# Nanobody replacements against a bacterial acylphosphatase

The target is a bacterial acylphosphatase: MPVSHMFISGRVQGVGFRYFVARLASKYSVCGFVRNLANGDVEVYAEGEEKELDEFRSKVKTGPSHALVVRVAENGVPIMSSNFKSFDILEDE

Starting nanobody, numbered sequentially along the chain: QVQLQESGGGLVQAGGSLRLSCAASGSTFKIYEMGWYRQAPGKQREFVAISVLGLTRYAGSVKGRFTISRDNAKNTVYLQMNSLEPEDTAVYYCNVLTSVENYWGQGTQVTVSA

Predicted structure:
Amino acid sequence: MPVSHMFISGRVQGVGFRYFVARLASKYSVCGFVRNLANGDVEVYAEGEEKELDEFRSKVKTGPSHALVVRVAENGVPIMSSNFKSFDILEDE
Amino acid sequence: QVQLQESGGGLVQAGGSLRLSCAASGSTFKIYEMGWYRQAPGKQREFVAISVLGLTRYAGSVKGRFTISRDNAKNTVYLQMNSLEPEDTAVYYCNVLTSVENYWGQGTQVTVSA
């Protein structure tokens, strides 16, 4: 099962970004989490089927209408099994 | 700037073992992922193992033979490779993800002779 692990920089906190990601996760049936980081970034970790995860990843990088995504640091890893049963918004780091 | 220093590669006979190490230095950002990839001649780079969020994951071809471990105090990741086969011959790359960038090592050669 592929994994997408992204760190998203820009005007991305306080603009509904985490809720936007959670809705995308439900739409594309991906599991994992999203949270705000102390440095102002948003962290997204997602596991899902390859096609759905690719769509999810692409739309996350667009962000919601009031966000400005400036940079994304990311990695994608094909793994055999899921570690998550749901997609959660975690407490801020 | 994160700098990655791999070590532990070499020549080994089939059935043997090797332990790779990769030390990450120069990072002022938290390291979220550390992992190993490999590239055999004429093939694309492929995933081997990763340590993320306190969890480990392996490519199917190495599961049960390879073990990844991580020393967070030293920002160092290890790959214990047991029961090596000629098909494991490749350049092995360390990979590190921070909140800023995805970093790659220069690679270390592992050669498994029959």
């Amino acid at each position: 099962m592929p994994v997408s692990h992204m760190f998203i920089s820009g005007r991305v906190q306080g603009v509904g970004f985490r809720y936007f990601v959670a809705r995308l996760a439900s739409k594309y049936s991906v599991c994992g989490f999203v949270r705000n980081l102390a440095n102002g970034d948003v962290e997204v970790y997602a596991e899902g089927e390859e096609k759905e995860l690719d769509e999810f990843r692409s739309k996350v990088k667009t962000g919601p209408s009031h966000a400005l995504v400036v940079r994304v640091a990311e990695n994608g890893v094909p793994i055999m099994s899921s570690n998550f049963k749901s997609f959660d918004i975690l407490e801020d780091e | 700037q994160v700098q990655l220093q791999e070590s532990g590669g070499g020549l080994v006979q089939a059935g043997g073992s090797l332990r790779l190490s990769c030390a990450a230095s120069g990072s002022t950002f938290k390291i979220y992922e550390m992992g190993w990839y490999r590239q055999a001649p004429g093939k694309q780079r492929e995933f081997v193992a990763i340590s993320v969020l306190g969890l480990t994951r392996y490519a199917g071809s190495v599961k049960g033979r390879f073990t990844i471990s991580r020393d967070n105090a030293k920002n160092t990741v290890y790959l214990q490779m047991n029961s090596l086969e000629p098909e494991d011959t490749a350049v092995y790359y360390c990979n590190v993800l921070t909140s800023v960038e995805n970093y790659w090592g220069q690679g270390t050669q592992v050669t498994v002779s029959a």

All structures and binding effects described here are computed, not measured.

## Trial 1: L to V at position 53

The binder's L53, in CDR2, rests against target F33, Y45 and F84. With valine, the design ranks worse than the starting sequence, our initial baseline. No reliable pose emerges; the shorter side chain may reach this aromatic cluster poorly.

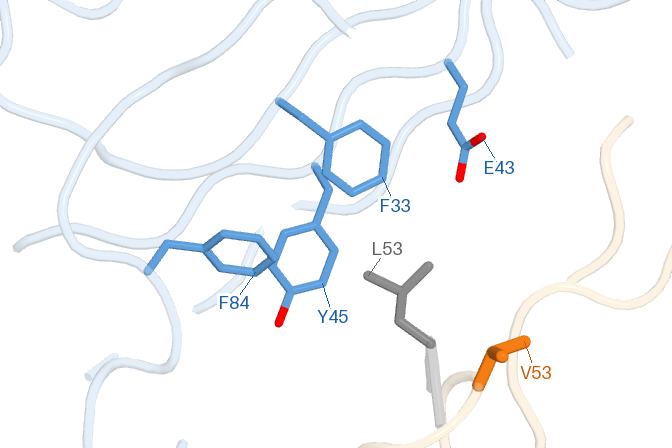
L to V at position 53, overlaid on the baseline pose near F33, Y45 and F84, with the old side chain gray, the new orange and target residues blue. Throughout, dashed lines are the polar contacts of just the one model drawn; only those that persist from model to model count as bonds in the text.

## Trial 2: N to W at position 102

In the binder's CDR3, N102 hydrogen-bonds to the backbone of target E74. Tryptophan comes out behind in the prediction. Its placement is uncertain, but a bulky ring probably cannot reproduce the small amide's bond.

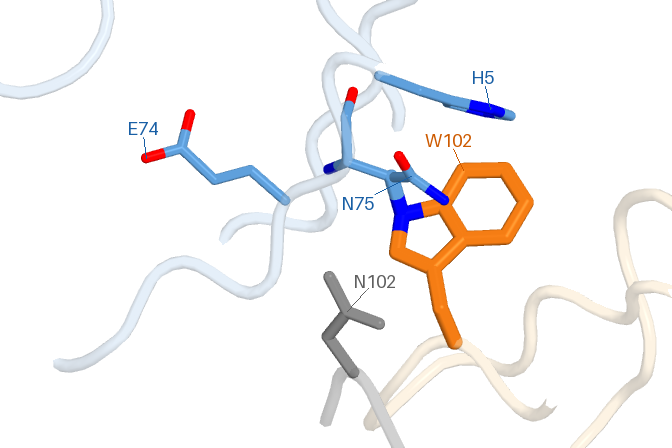
N to W at position 102, near target E74 and N75.

## Trial 3: S to V at position 99

Binder S99, also in CDR3, lies against target F7. The replacement is expected to reduce affinity and leaves the pose unsettled. Valine's branched side chain may crowd this spot.

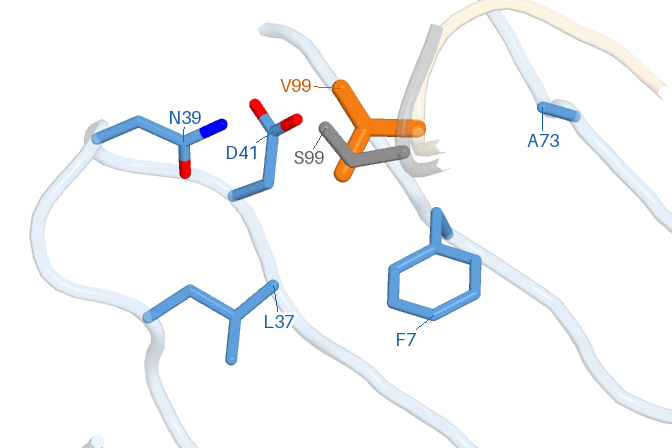
S to V at position 99, near target F7 and N39.

## Trial 4: N to F at position 95, S to V at 99, V to Y at 100

In CDR3, binder N95 hydrogen-bonds to target N75, S99 meets F7, and V100 grazes R71 and A73. The combination ranks worse, with no dependable pose. Valine at 99 is already unfavorable alone, so the aromatic replacements cannot be judged separately.

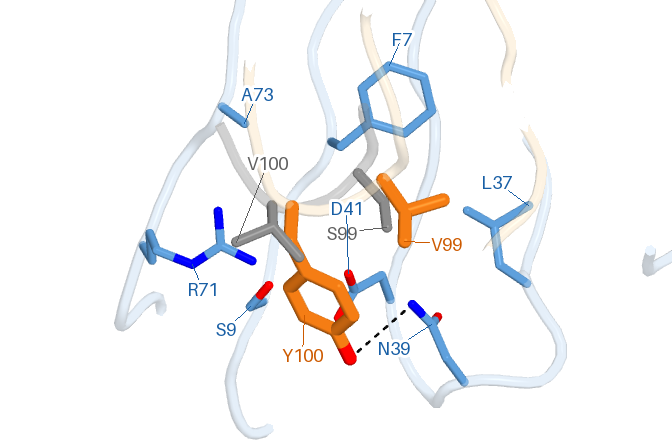
S to V at position 99 and V to Y at 100, near target F7, R71 and A73.

## Trial 5: Y to I at position 32

The binder's Y32, in CDR1, packs against target F7 and hydrogen-bonds to E93. The isoleucine variant is expected to be a weaker binder. It cannot be placed reliably, perhaps because it lacks tyrosine's flat ring and hydroxyl.

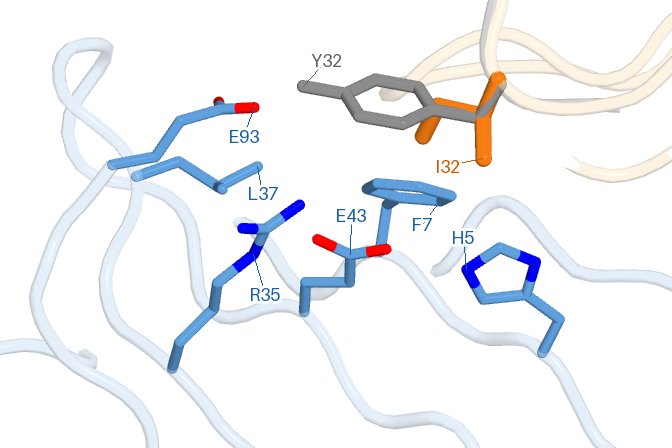
Y to I at position 32, overlaid near target F7 and E93.

## Trial 6: V to A at position 52, L to V at 53, R to I at 57

In CDR2, binder V52 touches target Y45, L53 the aromatic cluster, and R57 both I79 and N83. The variant comes out about level in the prediction, and the baseline stays.

The pose shifts. Binder A52 only brushes target H5, V53 meets E93 and bonds through its backbone to R35, and I57 lies against Y45 and N83. Binder K30 loses its salt bridge to target E93, while Y32 trades its E93 bond for one to D41. Gains and losses seem to cancel, so valine's cost at 53 appears to depend on context.

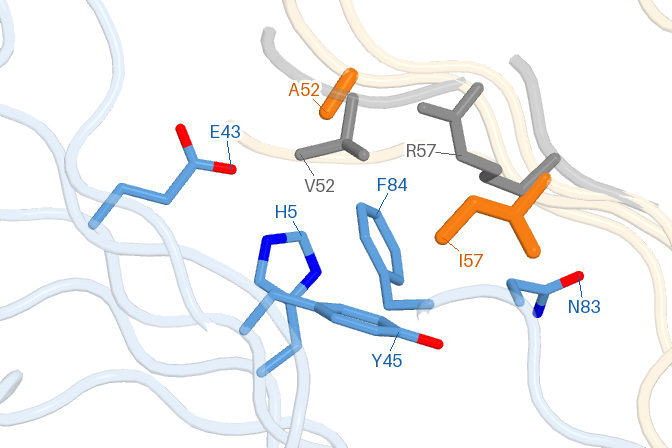
R to I at position 57 and V to A at 52, with the old binder overlaid on the new pose, near target H5, Y45 and N83.

## Trial 7: L to H at position 97

Binder L97, in CDR3, nestles among target H5, F7, A73 and E74. Histidine is expected to reduce affinity. Although no trustworthy pose results, a rigid, polar ring plausibly fits this patch less well than leucine.

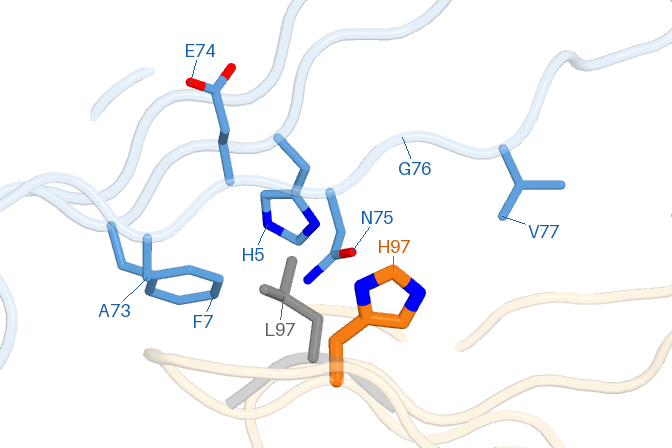
L to H at position 97, near target H5, F7, A73 and E74.

## Trial 8: L to Y at position 53, L to T at 55, N to Y at 95

Binder L53 contacts the target's aromatic cluster, L55 rests on N83, and N95 bonds to N75. Together, the replacements come out behind in the prediction. The pose is unresolved, and no single replacement can be blamed.

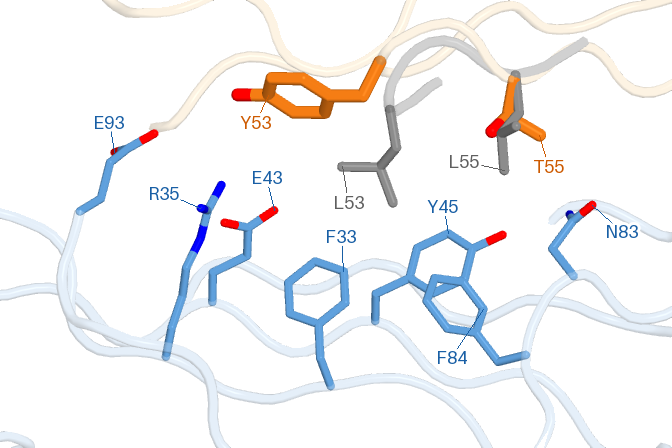
L to Y at position 53 and L to T at 55, overlaid near target F33, Y45 and N83.

## Trial 9: Y to E at position 32, L to N at 53, L to A at 55

Binder Y32, L53 and L55 cover target F7, the aromatic cluster and N83, respectively. This variant ranks worse and has no convincing pose. Removing so much nonpolar surface could be responsible, as could bringing a negative charge near target E93.

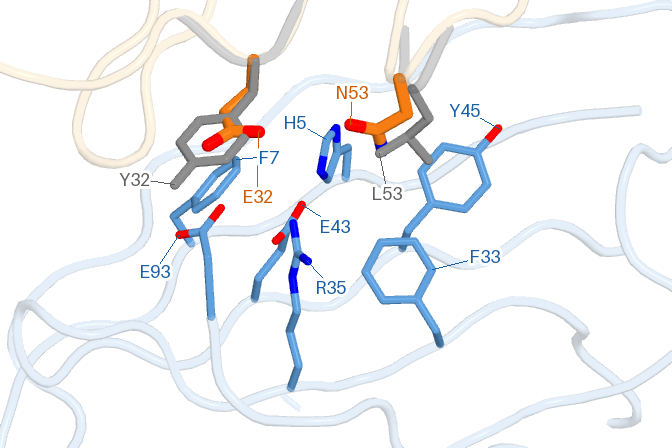
Y to E at position 32 and L to N at 53, overlaid near target F7, F33, Y45 and E93.

## Trial 10: E to T at position 33

In CDR1, binder E33 leans on target H5 and hydrogen-bonds to it and N75. A weaker binder is expected with threonine. The pose is uncertain; a neutral hydroxyl may be a poor substitute for the carboxylate.

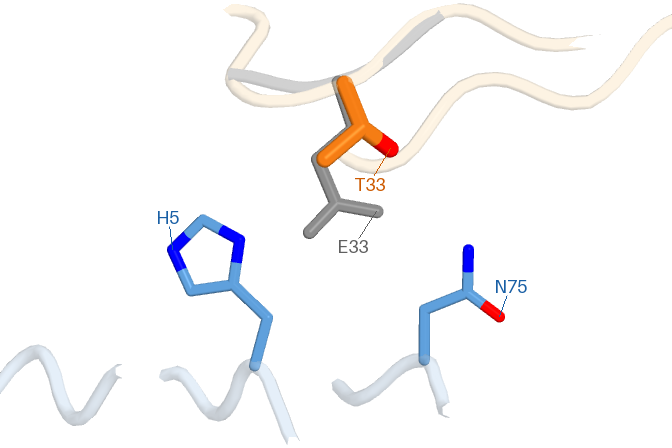
E to T at position 33, overlaid near target H5 and N75.

## Trial 11: V to L at position 100

Binder V100 makes only glancing contact with target R71 and A73. Leucine is expected to enhance affinity, and this design becomes the baseline. L100 packs against R71, probably because its extra length reaches the arginine's nonpolar stem.

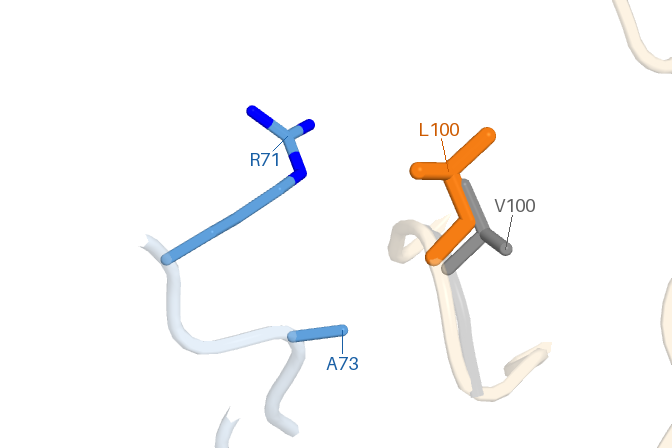
V to L at position 100, near target R71 and A73.

## Trial 12: L to R at position 55

Binder L55 sits against target N83. Arginine comes out far behind in the prediction. R55 keeps that contact and hydrogen-bonds to N83, but binder R57 loses the bond it makes there in the current baseline. The neighboring arginines may compete and repel each other, so a new hydrogen bond need not be a gain.

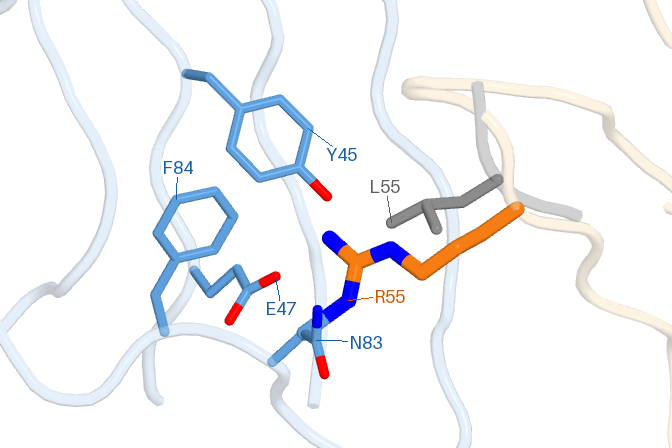
L to R at position 55, near target Y45 and N83.

## Trial 13: Y to H at position 32

Binder Y32 still touches target F7 and bonds to E93. With histidine, the design ranks far worse and lacks a credible pose. A smaller, more polar ring apparently cannot stand in for tyrosine.

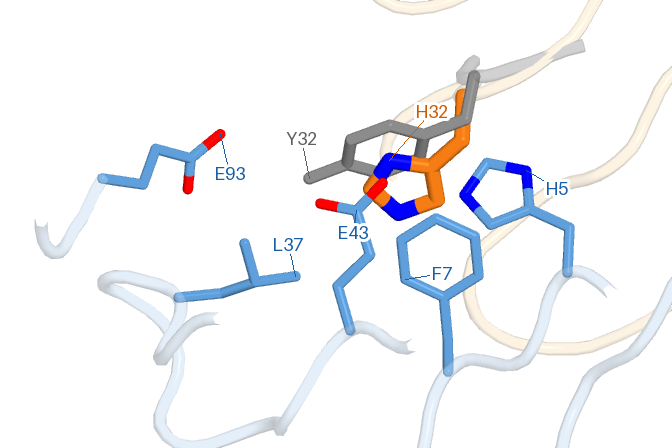
Y to H at position 32, near target F7 and E93.

## Trial 14: F to S at position 29, Y to V at 32, N to R at 102

Binder F29, in CDR1, skims target N39, while Y32 contacts F7 and E93, and N102 bonds to E74's backbone. The variant is expected to be a much weaker binder, and its pose is undetermined. This fits earlier results at 32 and 102, though the contributions cannot be separated.

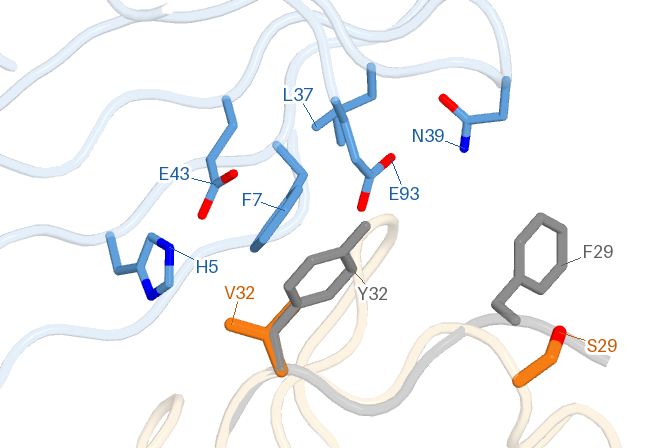
Y to V at position 32 and F to S at 29, overlaid near target F7, N39 and E93.

## Trial 15: R to S at position 57

Binder R57 lies along target I79 and hydrogen-bonds to N83. Serine ranks worse. It still touches I79 but bonds to the backbone of target P78 instead, and binder Y32 loses its bond to E93. Serine is probably too short to span I79 and N83.

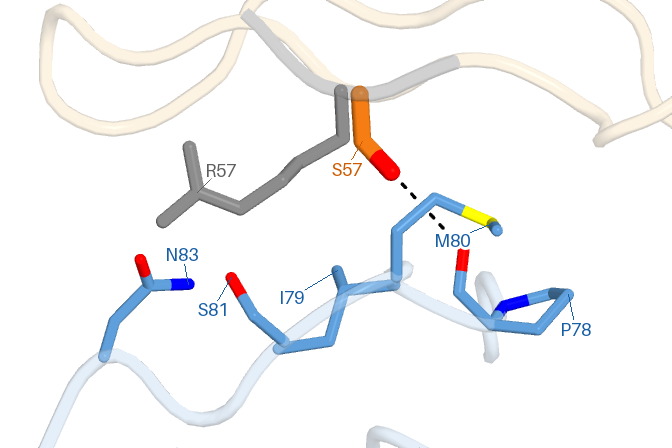
R to S at position 57, near target P78, I79 and N83.

## Trial 16: E to D at position 33, V to I at 52, S to A at 99

In this baseline, binder E33 bonds to target H5 and N75, V52 only grazes H5 and Y45, and S99 touches F7 and bonds to N39. The trio comes out ahead in the prediction and becomes the baseline.

D33 keeps the H5 bond, I52 packs against H5 and Y45, and A99 retains F7. The bonds from these positions to N75 and N39 disappear, as does binder Y32's to E93. Fuller packing by isoleucine may outweigh those losses, but it is not tested alone.

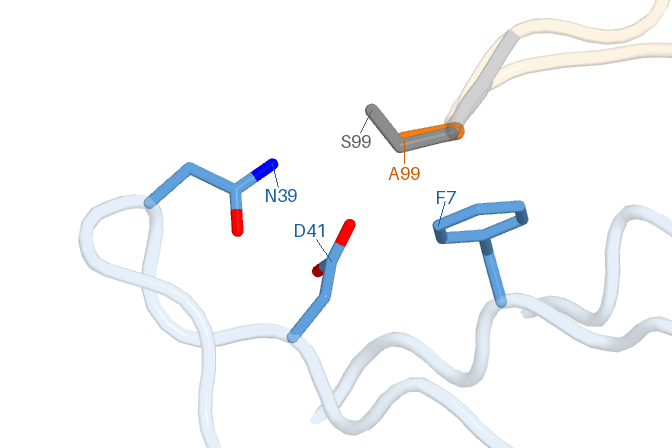
S to A at position 99, near target F7, N39 and D41.

## Trial 17: A to S at position 99

Binder A99 rests on target F7. Restoring serine is expected to enhance affinity, and the replacement is kept. Its hydroxyl regains the bond to target N39, the likely reason. The previous gain therefore seems to come from positions 33 and 52, separately or together.

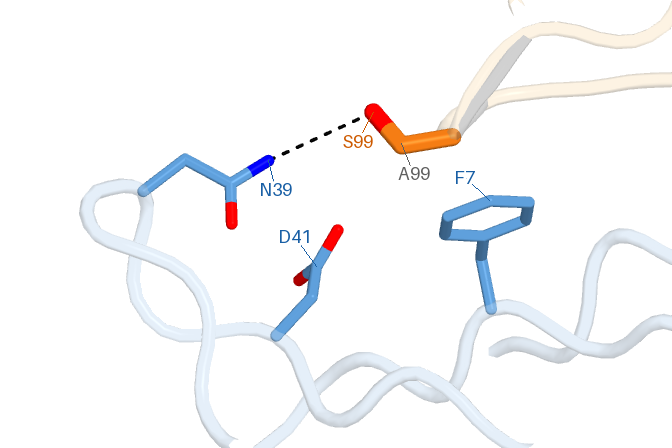
A to S at position 99, near target F7, N39 and D41.

## The resulting design

The best design carries E to D at position 33, V to I at 52 and V to L at 100. It ranks far better than the start, and its interface is predicted with confidence.

Final sequence: QVQLQESGGGLVQAGGSLRLSCAASGSTFKIYDMGWYRQAPGKQREFVAISILGLTRYAGSVKGRFTISRDNAKNTVYLQMNSLEPEDTAVYYCNVLTSLENYWGQGTQVTVSA

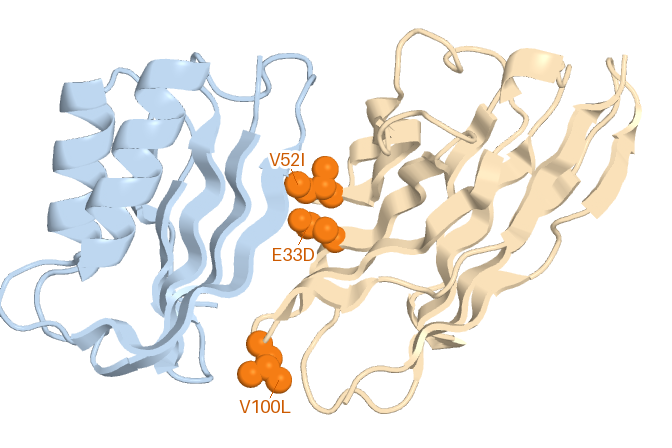
The final complex, with the target pale blue, the binder pale orange and changed side chains as orange spheres.

## What this target wants

The predictions favor nonpolar packing on the target's strands: binder L97 against H5 and F7, I52 against H5 and Y45, L53 against F33 and Y45, and L100 against R71. They also favor tyrosine at 32, perhaps for its ring on target F7, since the E93 bond is absent from the best design. Binder F47 and I50 on target V77, and K30's salt bridge to E93, persist but are never varied.

Among polar contacts, the predictions favor an acid at binder position 33 for target H5 and N75, serine at 99 for N39, and asparagine at 102 for E74's backbone. At target N83, they favor binder R57's long reach, with L55 alongside.

They argue against a second arginine at binder position 55, histidine at 97, valine at 99, tryptophan at 102, and shortening 53 or 57 in isolation.